Side-chain replacements in a minibinder against a Cohnella Lrp/AsnC regulator

The starting design is a 64-residue minibinder that lays its fourth strand along a strand of the target and rests its first helix against a neighbouring target helix. The target is the leucine-responsive regulatory protein from Cohnella, a transcriptional regulator of the Lrp/AsnC family. All structures and outcomes here are computed predictions, with nothing measured in a lab.

Target sequence: MVNQAIDDIDLRILNALLNNALLSNKEIGETVHLTGQAVGARVRKLQDLGVIEGYTLRWNPELIGLHVHAFLIVFMNANHTHQAFLEFVRSTEAVTEVHRVGGEGCYWLRVRISTVAALNKLLEDVLKFGNYKLSISIEKVK

Starting binder sequence: GLVTVKAYRDGNDLVVIIKDEETNKKYRYVYKNVSKSEVVKIILKIIEELLKKGLPFVLYFYYQ

The two are predicted to dock like this:
């Protein structure tokens, strides 16, 4: 039986991993005053509860040639095109994040792509499904 | 500092309305009798000009 309460020590361990997921349990233990084994048990608890969903990395797409960072709101034309649209976005590498949204539009997309010309080609494909609202990131502030 | 661009087809024409949200000035451009490929080139040019000026913008495209 896993203890389901998430306490302050669990949150400190989570914060340490959010800042550097490569920290060993021993290294984390030094800051939260626990053994590496005790930290490991708490990390497993956080994973079992789904607080930790997995590990990935932060990256800088611009440095590998993806110079355009854009956001799209898509206004779908009809209900039967939703399945085709989902297939399209799932197969489109430049679309790195998709949300079905409430409020404005039907879907919100994050696009990371090499050039404005490539973006414009993607926009042509999106028009097959609906109208769009385009914003392009000028500066990442946080 | 926001520019709003609304582009839509009106029959065979492309209408582009550009609004400077700071001054509320609107500029209306009508591209008469344009093909699909010409529309694509016009939209590309608009995006490139706004990025060159470093202006934050939002662009709506309505296909009819």
């Amino acid at each position: 039986m896993v203890n389901q309460a998430i306490d302050d020590i669990d949150l400190r361990i989570l914060n340490a991993l959010l800042n550097n997921a490569l920290l060993s349990n021993k290294e984390i233990g030094e800051t939260v005053h626990l053994t590496g084994q005790a930290v490991g048990a708490r990390v497993r608890k956080l994973q079992d509860l789904g607080v930790i969903e997995g590990y990935t990395l932060r990256w800088n797409p611009e440095l590998i040639g993806l110079h355009v960072h854009a956001f799209l709101i898509v206004f779908m034309n009809a209900n039967h095109t939703h399945q085709a649209f989902l297939e399209f976005v799932r197969s489109t590498e430049a679309v790195t994040e998709v949300h079905r949204v409430g409020g404005e539009g039907c879907y919100w997309l994050r696009v990371r792509i090499s050039t404005v010309a490539a973006l414009n080609k993607l926009l042509e494909d999106v028009l097959k499904f609906g109208n769009y609202k385009l914003s392009i990131s000028i500066e990442k502030v946080k | 500092g926001l520019v709003t661009v609304k582009a839509y087809r009106d029959g065979n024409d492309l209408v582009v309305i550009i609004k400077d949200e700071e001054t509320n000035k609107k500029y209306r451009y009508v591209y008469k009798n344009v093909s699909k490929s010409e529309v694509v080139k016009i939209i590309l040019k608009i995006i490139e000009e706004l990025l060159k000026k470093g202006l934050p913008f939002v662009l709506y495209f309505y296909y009819q």

In the binder's strand, Leu59 and Phe61 form backbone hydrogen bonds with target Leu134 and Tyr132, while Phe57 lies against target Ile136. From the binder's helix, Val40, Leu44, Ile47 and Leu51 cover a stretch of the target running from Glu124 past Asn120 and Val116 to Ile136. Each round alters the baseline, meaning the best design so far.

Round 1 makes the replacements Val40Ala/Phe57Tyr/Leu59Phe, and predicted affinity falls sharply. The original side chains touch target Glu124, Ile136 and Tyr132, respectively. The variant cannot be placed reliably on the target, so there are no new contacts to interpret, and no single replacement can be blamed.

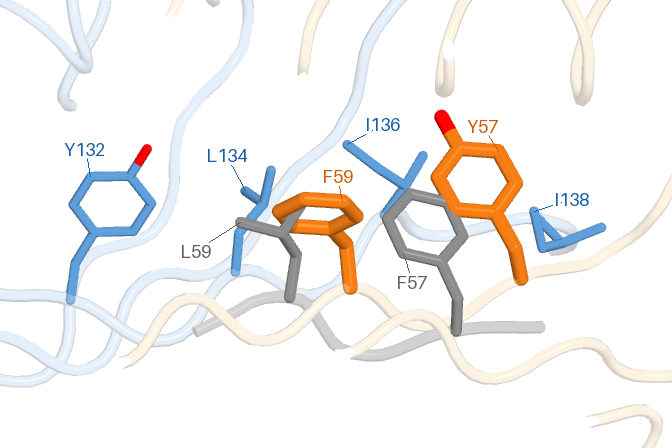
Leu59Phe and Phe57Tyr near target Tyr132, Leu134, Ile136 and Ile138, with old side chains in gray, new ones in orange and target residues in blue. These views use one predicted model apiece and draw its polar contacts as dashes; the description keeps to bonds found in a majority of the models.

Round 2 tries Phe61Val, and the modelled interface improves. Valine keeps the ring's contacts with target Leu127 and Tyr132, along with the backbone pairing. Binder Leu59 shifts from target Tyr132 to Leu134, and binder Gln64 now touches target Gly130 and hydrogen-bonds to the Leu127 backbone. A smaller side chain well suited to strands may let this end of the binder settle more closely. Val61 enters the baseline.

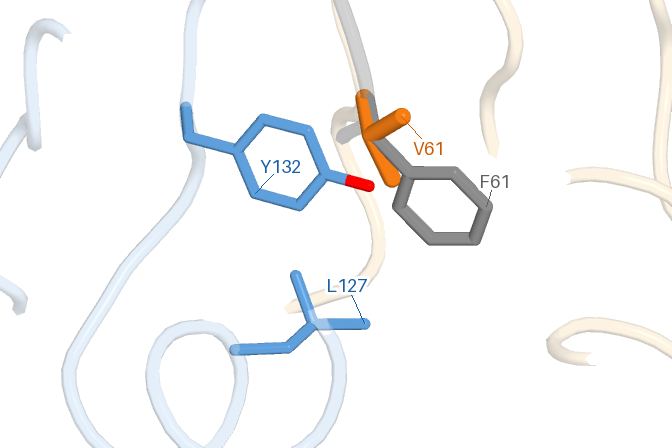
Phe61Val beside target Leu127 and Tyr132.

In round 3, Val40Ala/Leu44Val/Val61Asn scores below the baseline. Val44 adds a contact with target Leu119 and Asn61 a hydrogen bond to target Tyr132, but binder positions 40, 63 and 64 lose hydrogen bonds to target Asn120, Asn131 and Leu127, respectively. Those losses, or a polar amide set against a leucine, could outweigh the gains.

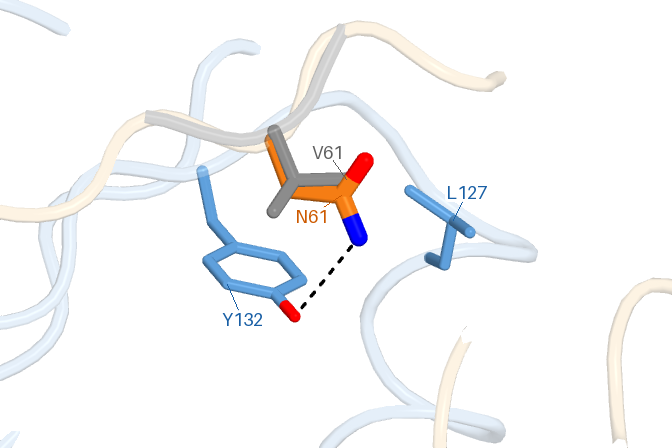
Val61Asn with target Leu127 and Tyr132.

Round 4 introduces Val40Ser, and predicted affinity rises. Valine lies against target Glu124 and can bond to target Asn120 only through its backbone. Serine preserves both interactions and adds side-chain hydrogen bonds to both residues, although binder Gln64 slips off target Gly130. A hydroxyl probably suits this polar part of the target helix better than valine's methyl groups do. Ser40 is carried forward.

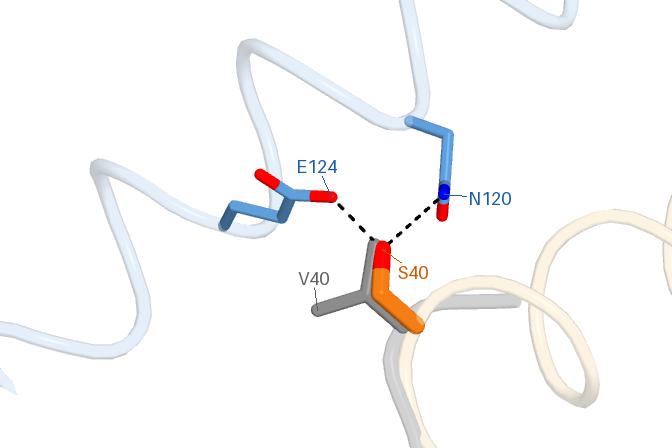
Val40Ser facing target Asn120 and Glu124.

Leu59Ile, in round 5, is predicted to be deleterious. Both isomers pair with the backbone of target Leu134 and pack against that residue. Isoleucine branches closer to the main chain, but the unchanged contacts do not explain the result.

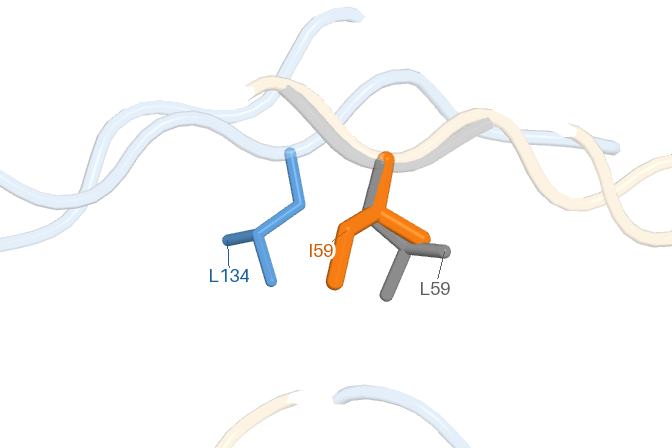
Leu59Ile next to target Leu134.

Round 6 combines Ile47Leu/Leu59Val/Tyr60Asp, and the modelled interface deteriorates severely. The side chains at 47 and 59 both stop touching target Leu134, and binder Leu51 loses target Ile136. Asp60 stays against target Lys133 but forms no salt bridge despite the opposite charges. Thinner packing across the hydrophobic patch is a plausible cause, though the three effects cannot be separated.

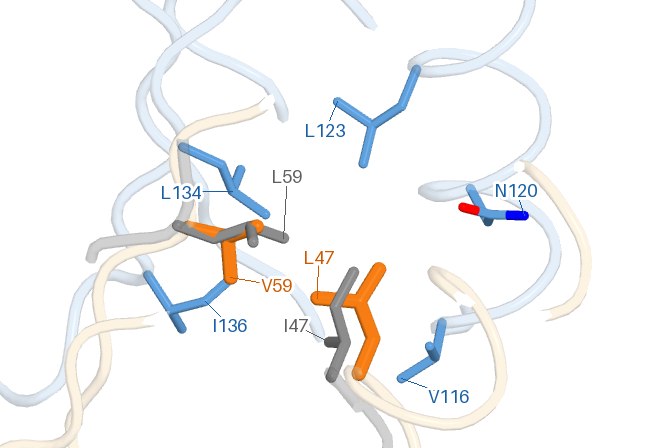
Ile47Leu and Leu59Val among target Val116, Asn120, Leu123, Leu134 and Ile136.

With Ile47Pro in round 7, the design scores far below the baseline. Isoleucine bridges target Val116 and Leu134, whereas the proline variant has no dependable position on the target. Proline lacks the backbone amide hydrogen that a helix relies on, so it probably distorts the binder's helix as well as removing that bridge.

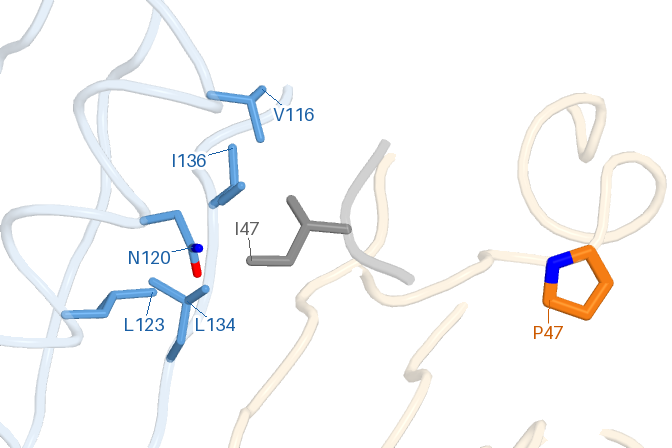
Ile47Pro, overlaid on the earlier design's pose, near target Val116, Asn120, Leu123, Leu134 and Ile136.

Round 8 tests Leu44Thr, and predicted affinity falls. Leucine rests on target Val116 and Asn120. Threonine keeps Val116, reaches Ala117 and trades the packing against Asn120 for a hydrogen bond, while binder Ser40 loses its packing against target Glu124. The new bond apparently does not make up for the surface that a larger side chain covers.

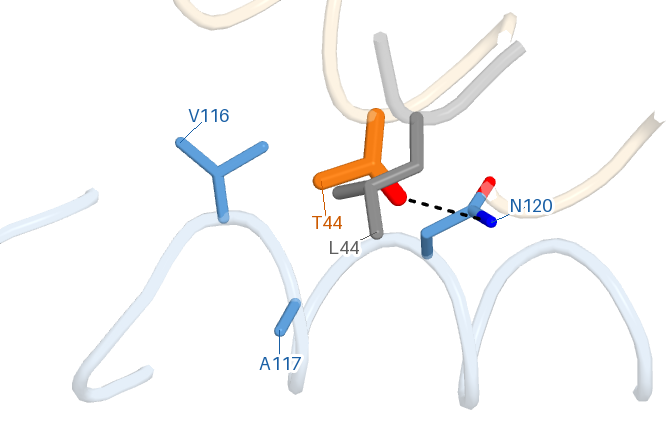
Leu44Thr with target Val116, Ala117 and Asn120.

Round 9 brings Leu44Tyr/Leu55Ile/Tyr63Leu, a set predicted to be beneficial. Tyr44 covers target Ala117 in addition to Val116 and Asn120. Position 55 has no lasting target contact before or after, and Leu63 retains the tyrosine's contact with target Leu127 and its backbone bond to target Asn131. Next door, binder Gln64 gains packing against target Gly130 and Asn131. Either the ring's wider coverage or a better-seated tail could be responsible. All three replacements join the baseline.

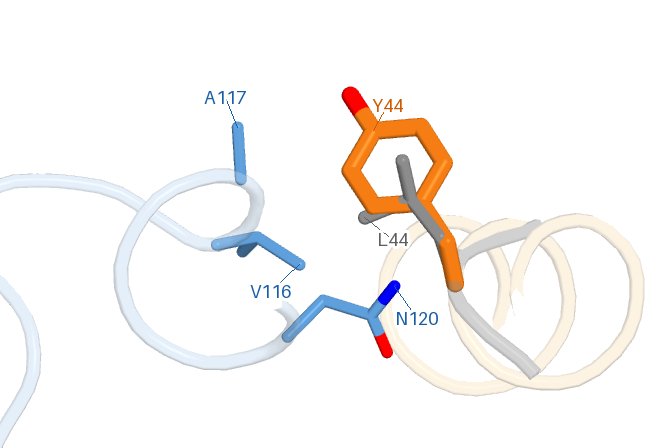
Leu44Tyr with target Val116, Ala117 and Asn120.

In round 10, Leu59Phe/Val61Ile/Gln64Ser scores below the baseline. Phe59 and Ile61 keep their predecessors' partners, target Leu134, Leu127 and Tyr132, and Ser64 adds a hydrogen bond to target Asn77. Binder Tyr62, however, loses contact with target Asn131. The extra bulk at 59 and 61 may nudge the strand out of place.

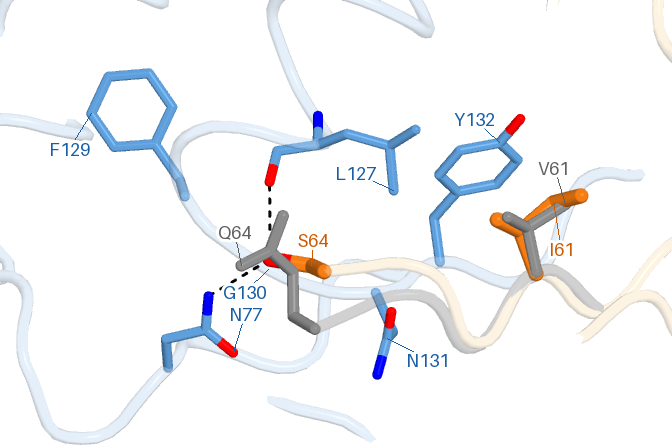
Gln64Ser and Val61Ile near target Asn77, Leu127, Phe129, Gly130, Asn131 and Tyr132.

Round 11 alters the same positions with Leu59Ala/Val61Ala/Gln64Ser and is predicted to be neutral, so the baseline stands. The alanines give up packing against target Leu134 and Leu127 but keep the backbone pairing, and Ser64 gains a bond to the backbone of target Gly130. This suggests that the paired strand can manage with small side chains, although the serine might be offsetting a loss.

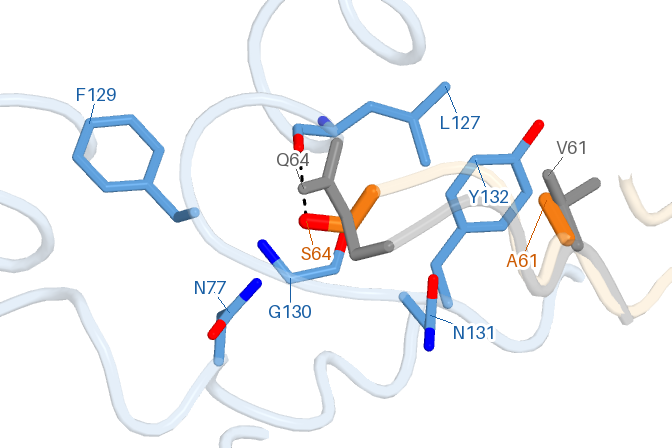
Gln64Ser and Val61Ala near target Asn77, Leu127, Phe129, Gly130, Asn131 and Tyr132.

Tyr62Gln, in round 12, leaves predicted affinity about the same and is not kept. Glutamine lies against target Asn131 as tyrosine does, and binder Gln64 loses its packing against target Leu127 at no evident cost. An aromatic ring seems unnecessary opposite this polar residue.

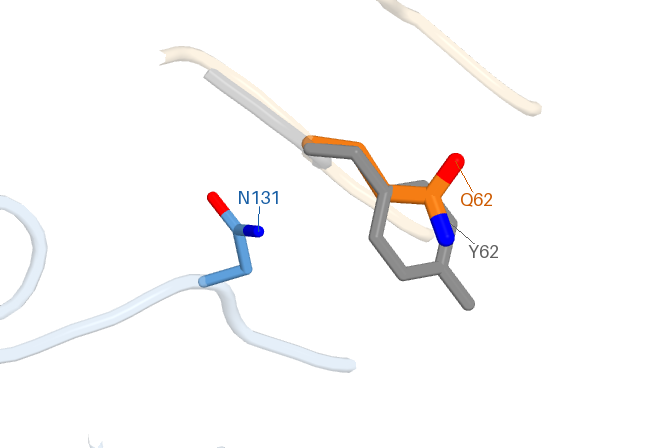
Tyr62Gln beside target Asn131.

Round 13 makes the replacement Phe57Asn, and predicted affinity falls steeply. Phenylalanine sits against target Ile136, while asparagine only grazes Leu134, Ser135, Ile136 and Ile138. The adjacent binder Pro56 also comes away from target Ile138. A short polar amide is probably a poor cover for this largely hydrophobic end of the target strand.

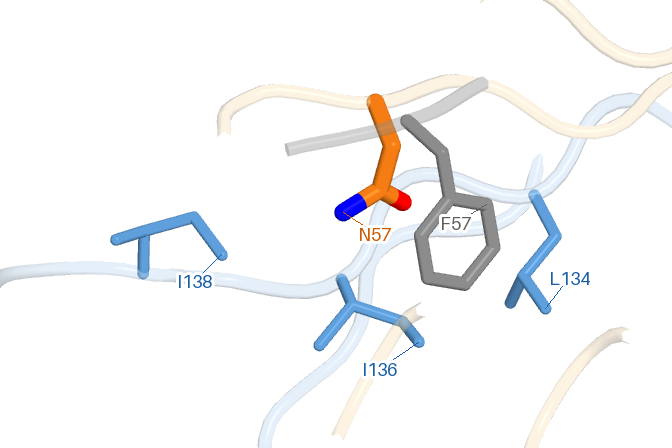
Phe57Asn near target Leu134, Ile136 and Ile138.

Round 14 tries Phe57His, and the modelled interface deteriorates, though less than with asparagine. Histidine likewise exchanges the firm contact with target Ile136 for glancing ones. Its ring may fill part of the space, but it is smaller and more polar than a phenyl group, which suggests that both size and hydrophobicity count here.

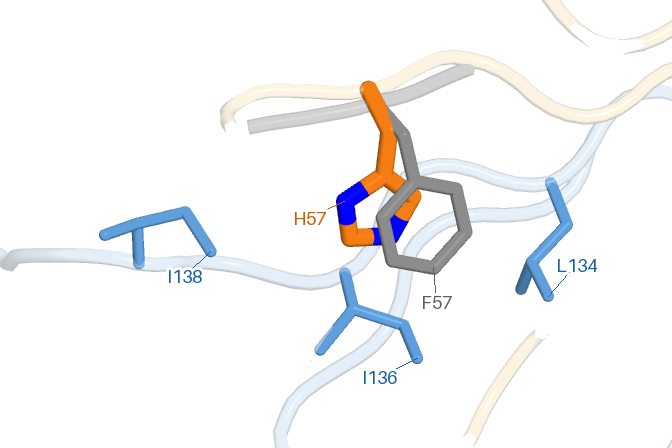
Phe57His near target Leu134, Ile136 and Ile138.

In round 15, Leu59Trp/Tyr60Met/Val61Ala is predicted to be strongly deleterious. Trp59 reaches target Tyr132 as well as Leu134, but binder Ile47 loses its own contact with Leu134. Met60 remains on target Lys133, and Ala61 no longer reaches target Leu127. Since Ala61 is tolerated in the round 11 combination, a likelier cause is the large indole displacing the binder's helix, though a part for Met60 cannot be excluded.

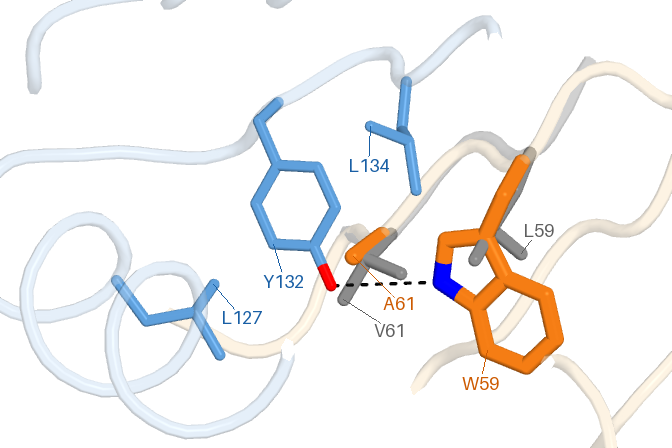
Leu59Trp and Val61Ala with target Leu127, Tyr132 and Leu134.

Round 16 applies Pro56Leu/Leu59Met/Tyr60Ile, and predicted affinity falls. Leu56 and Ile60 preserve the contacts with target Ile138 and Lys133. Met59 keeps the backbone bond to target Leu134 without the packing, and binder Val61 loses target Leu127. The same two contacts disappear without a net penalty in round 11, so they do not by themselves explain this outcome.

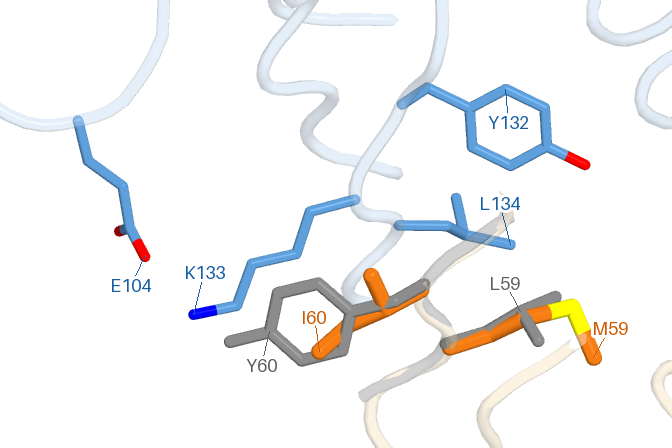
Leu59Met and Tyr60Ile near target Glu104, Tyr132, Lys133 and Leu134.

Gln64Asn, in round 17, scores about level with the baseline, which keeps its glutamine. The shorter residue retains the hydrogen bonds to target Leu127 and Asn131 but no longer packs against them or against Gly130. Packing by the binder's terminal side chain therefore appears to matter little.

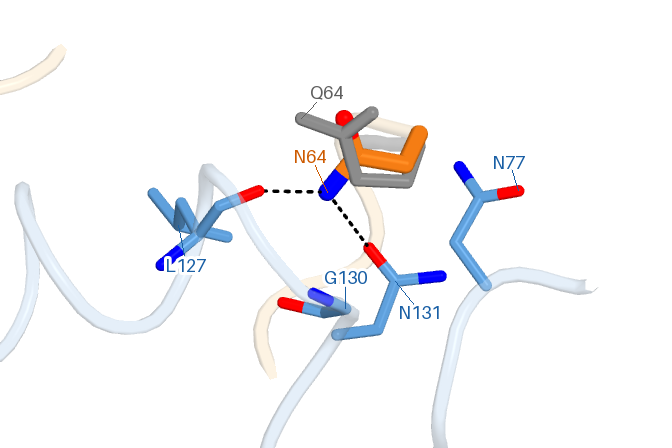
Gln64Asn among target Asn77, Leu127, Gly130 and Asn131.

Round 18 tests Val61Leu, and the modelled interface deteriorates. Leucine makes the same contacts with target Leu127 and Tyr132 as valine, yet binder Leu59 loses its packing against target Leu134, as does binder Gln64 against target Leu127. Like the original phenylalanine, a longer side chain here may hold its neighbours away from the target.

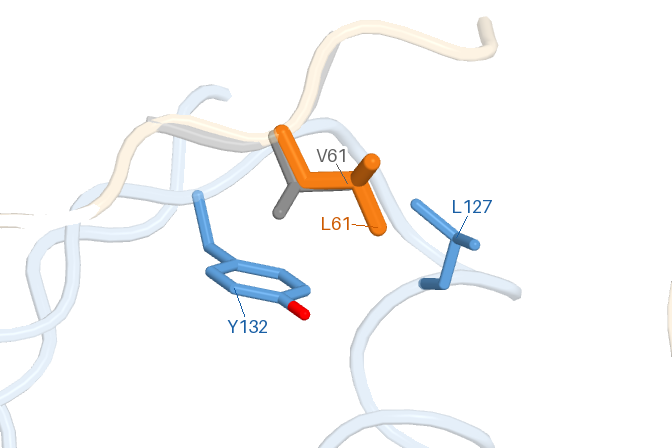
Val61Leu beside target Leu127 and Tyr132.

The best design overall is the one from round 9, which carries Val40Ser/Leu44Tyr/Leu55Ile/Phe61Val/Tyr63Leu. It scores far above the starting design, and its interface is predicted with confidence.

Final binder sequence: GLVTVKAYRDGNDLVVIIKDEETNKKYRYVYKNVSKSEVSKIIYKIIEELLKKGIPFVLYVYLQ

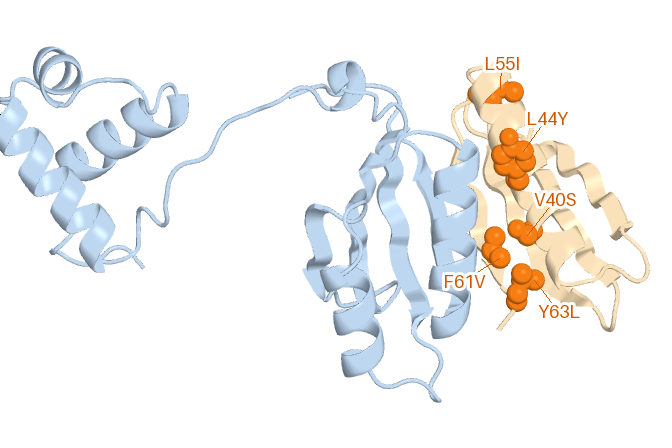
The whole final complex, with the target in pale blue, the binder in pale orange and the side chains that differ from the start as orange spheres.

Against this target, the predictions favor a binder strand that pairs with target Tyr132 and Leu134 through the backbone of positions 61 and 59. Valine does better than leucine or phenylalanine at 61, and leucine better than isoleucine at 59. Alanine at both is tolerated alongside Ser64, whereas every combination with an aromatic residue at 59 fares worse. Position 57 calls for a large nonpolar side chain, phenylalanine among those tried, over target Ile136. Binder Tyr60 lies on target Lys133 and is replaced only in unfavorable combinations, so keeping it is the cautious choice. Positions 62 and 64 accept other polar residues.

On the binder's helix, the predictions favor a small hydrogen-bonding serine at 40, facing target Asn120 and Glu124, a large side chain such as tyrosine at 44, spread over target Val116, Ala117 and Asn120, and isoleucine at 47, joining target Val116 and Leu134. They argue against proline at 47, smaller polar residues at 44 or 57, and added bulk at 59 or 61.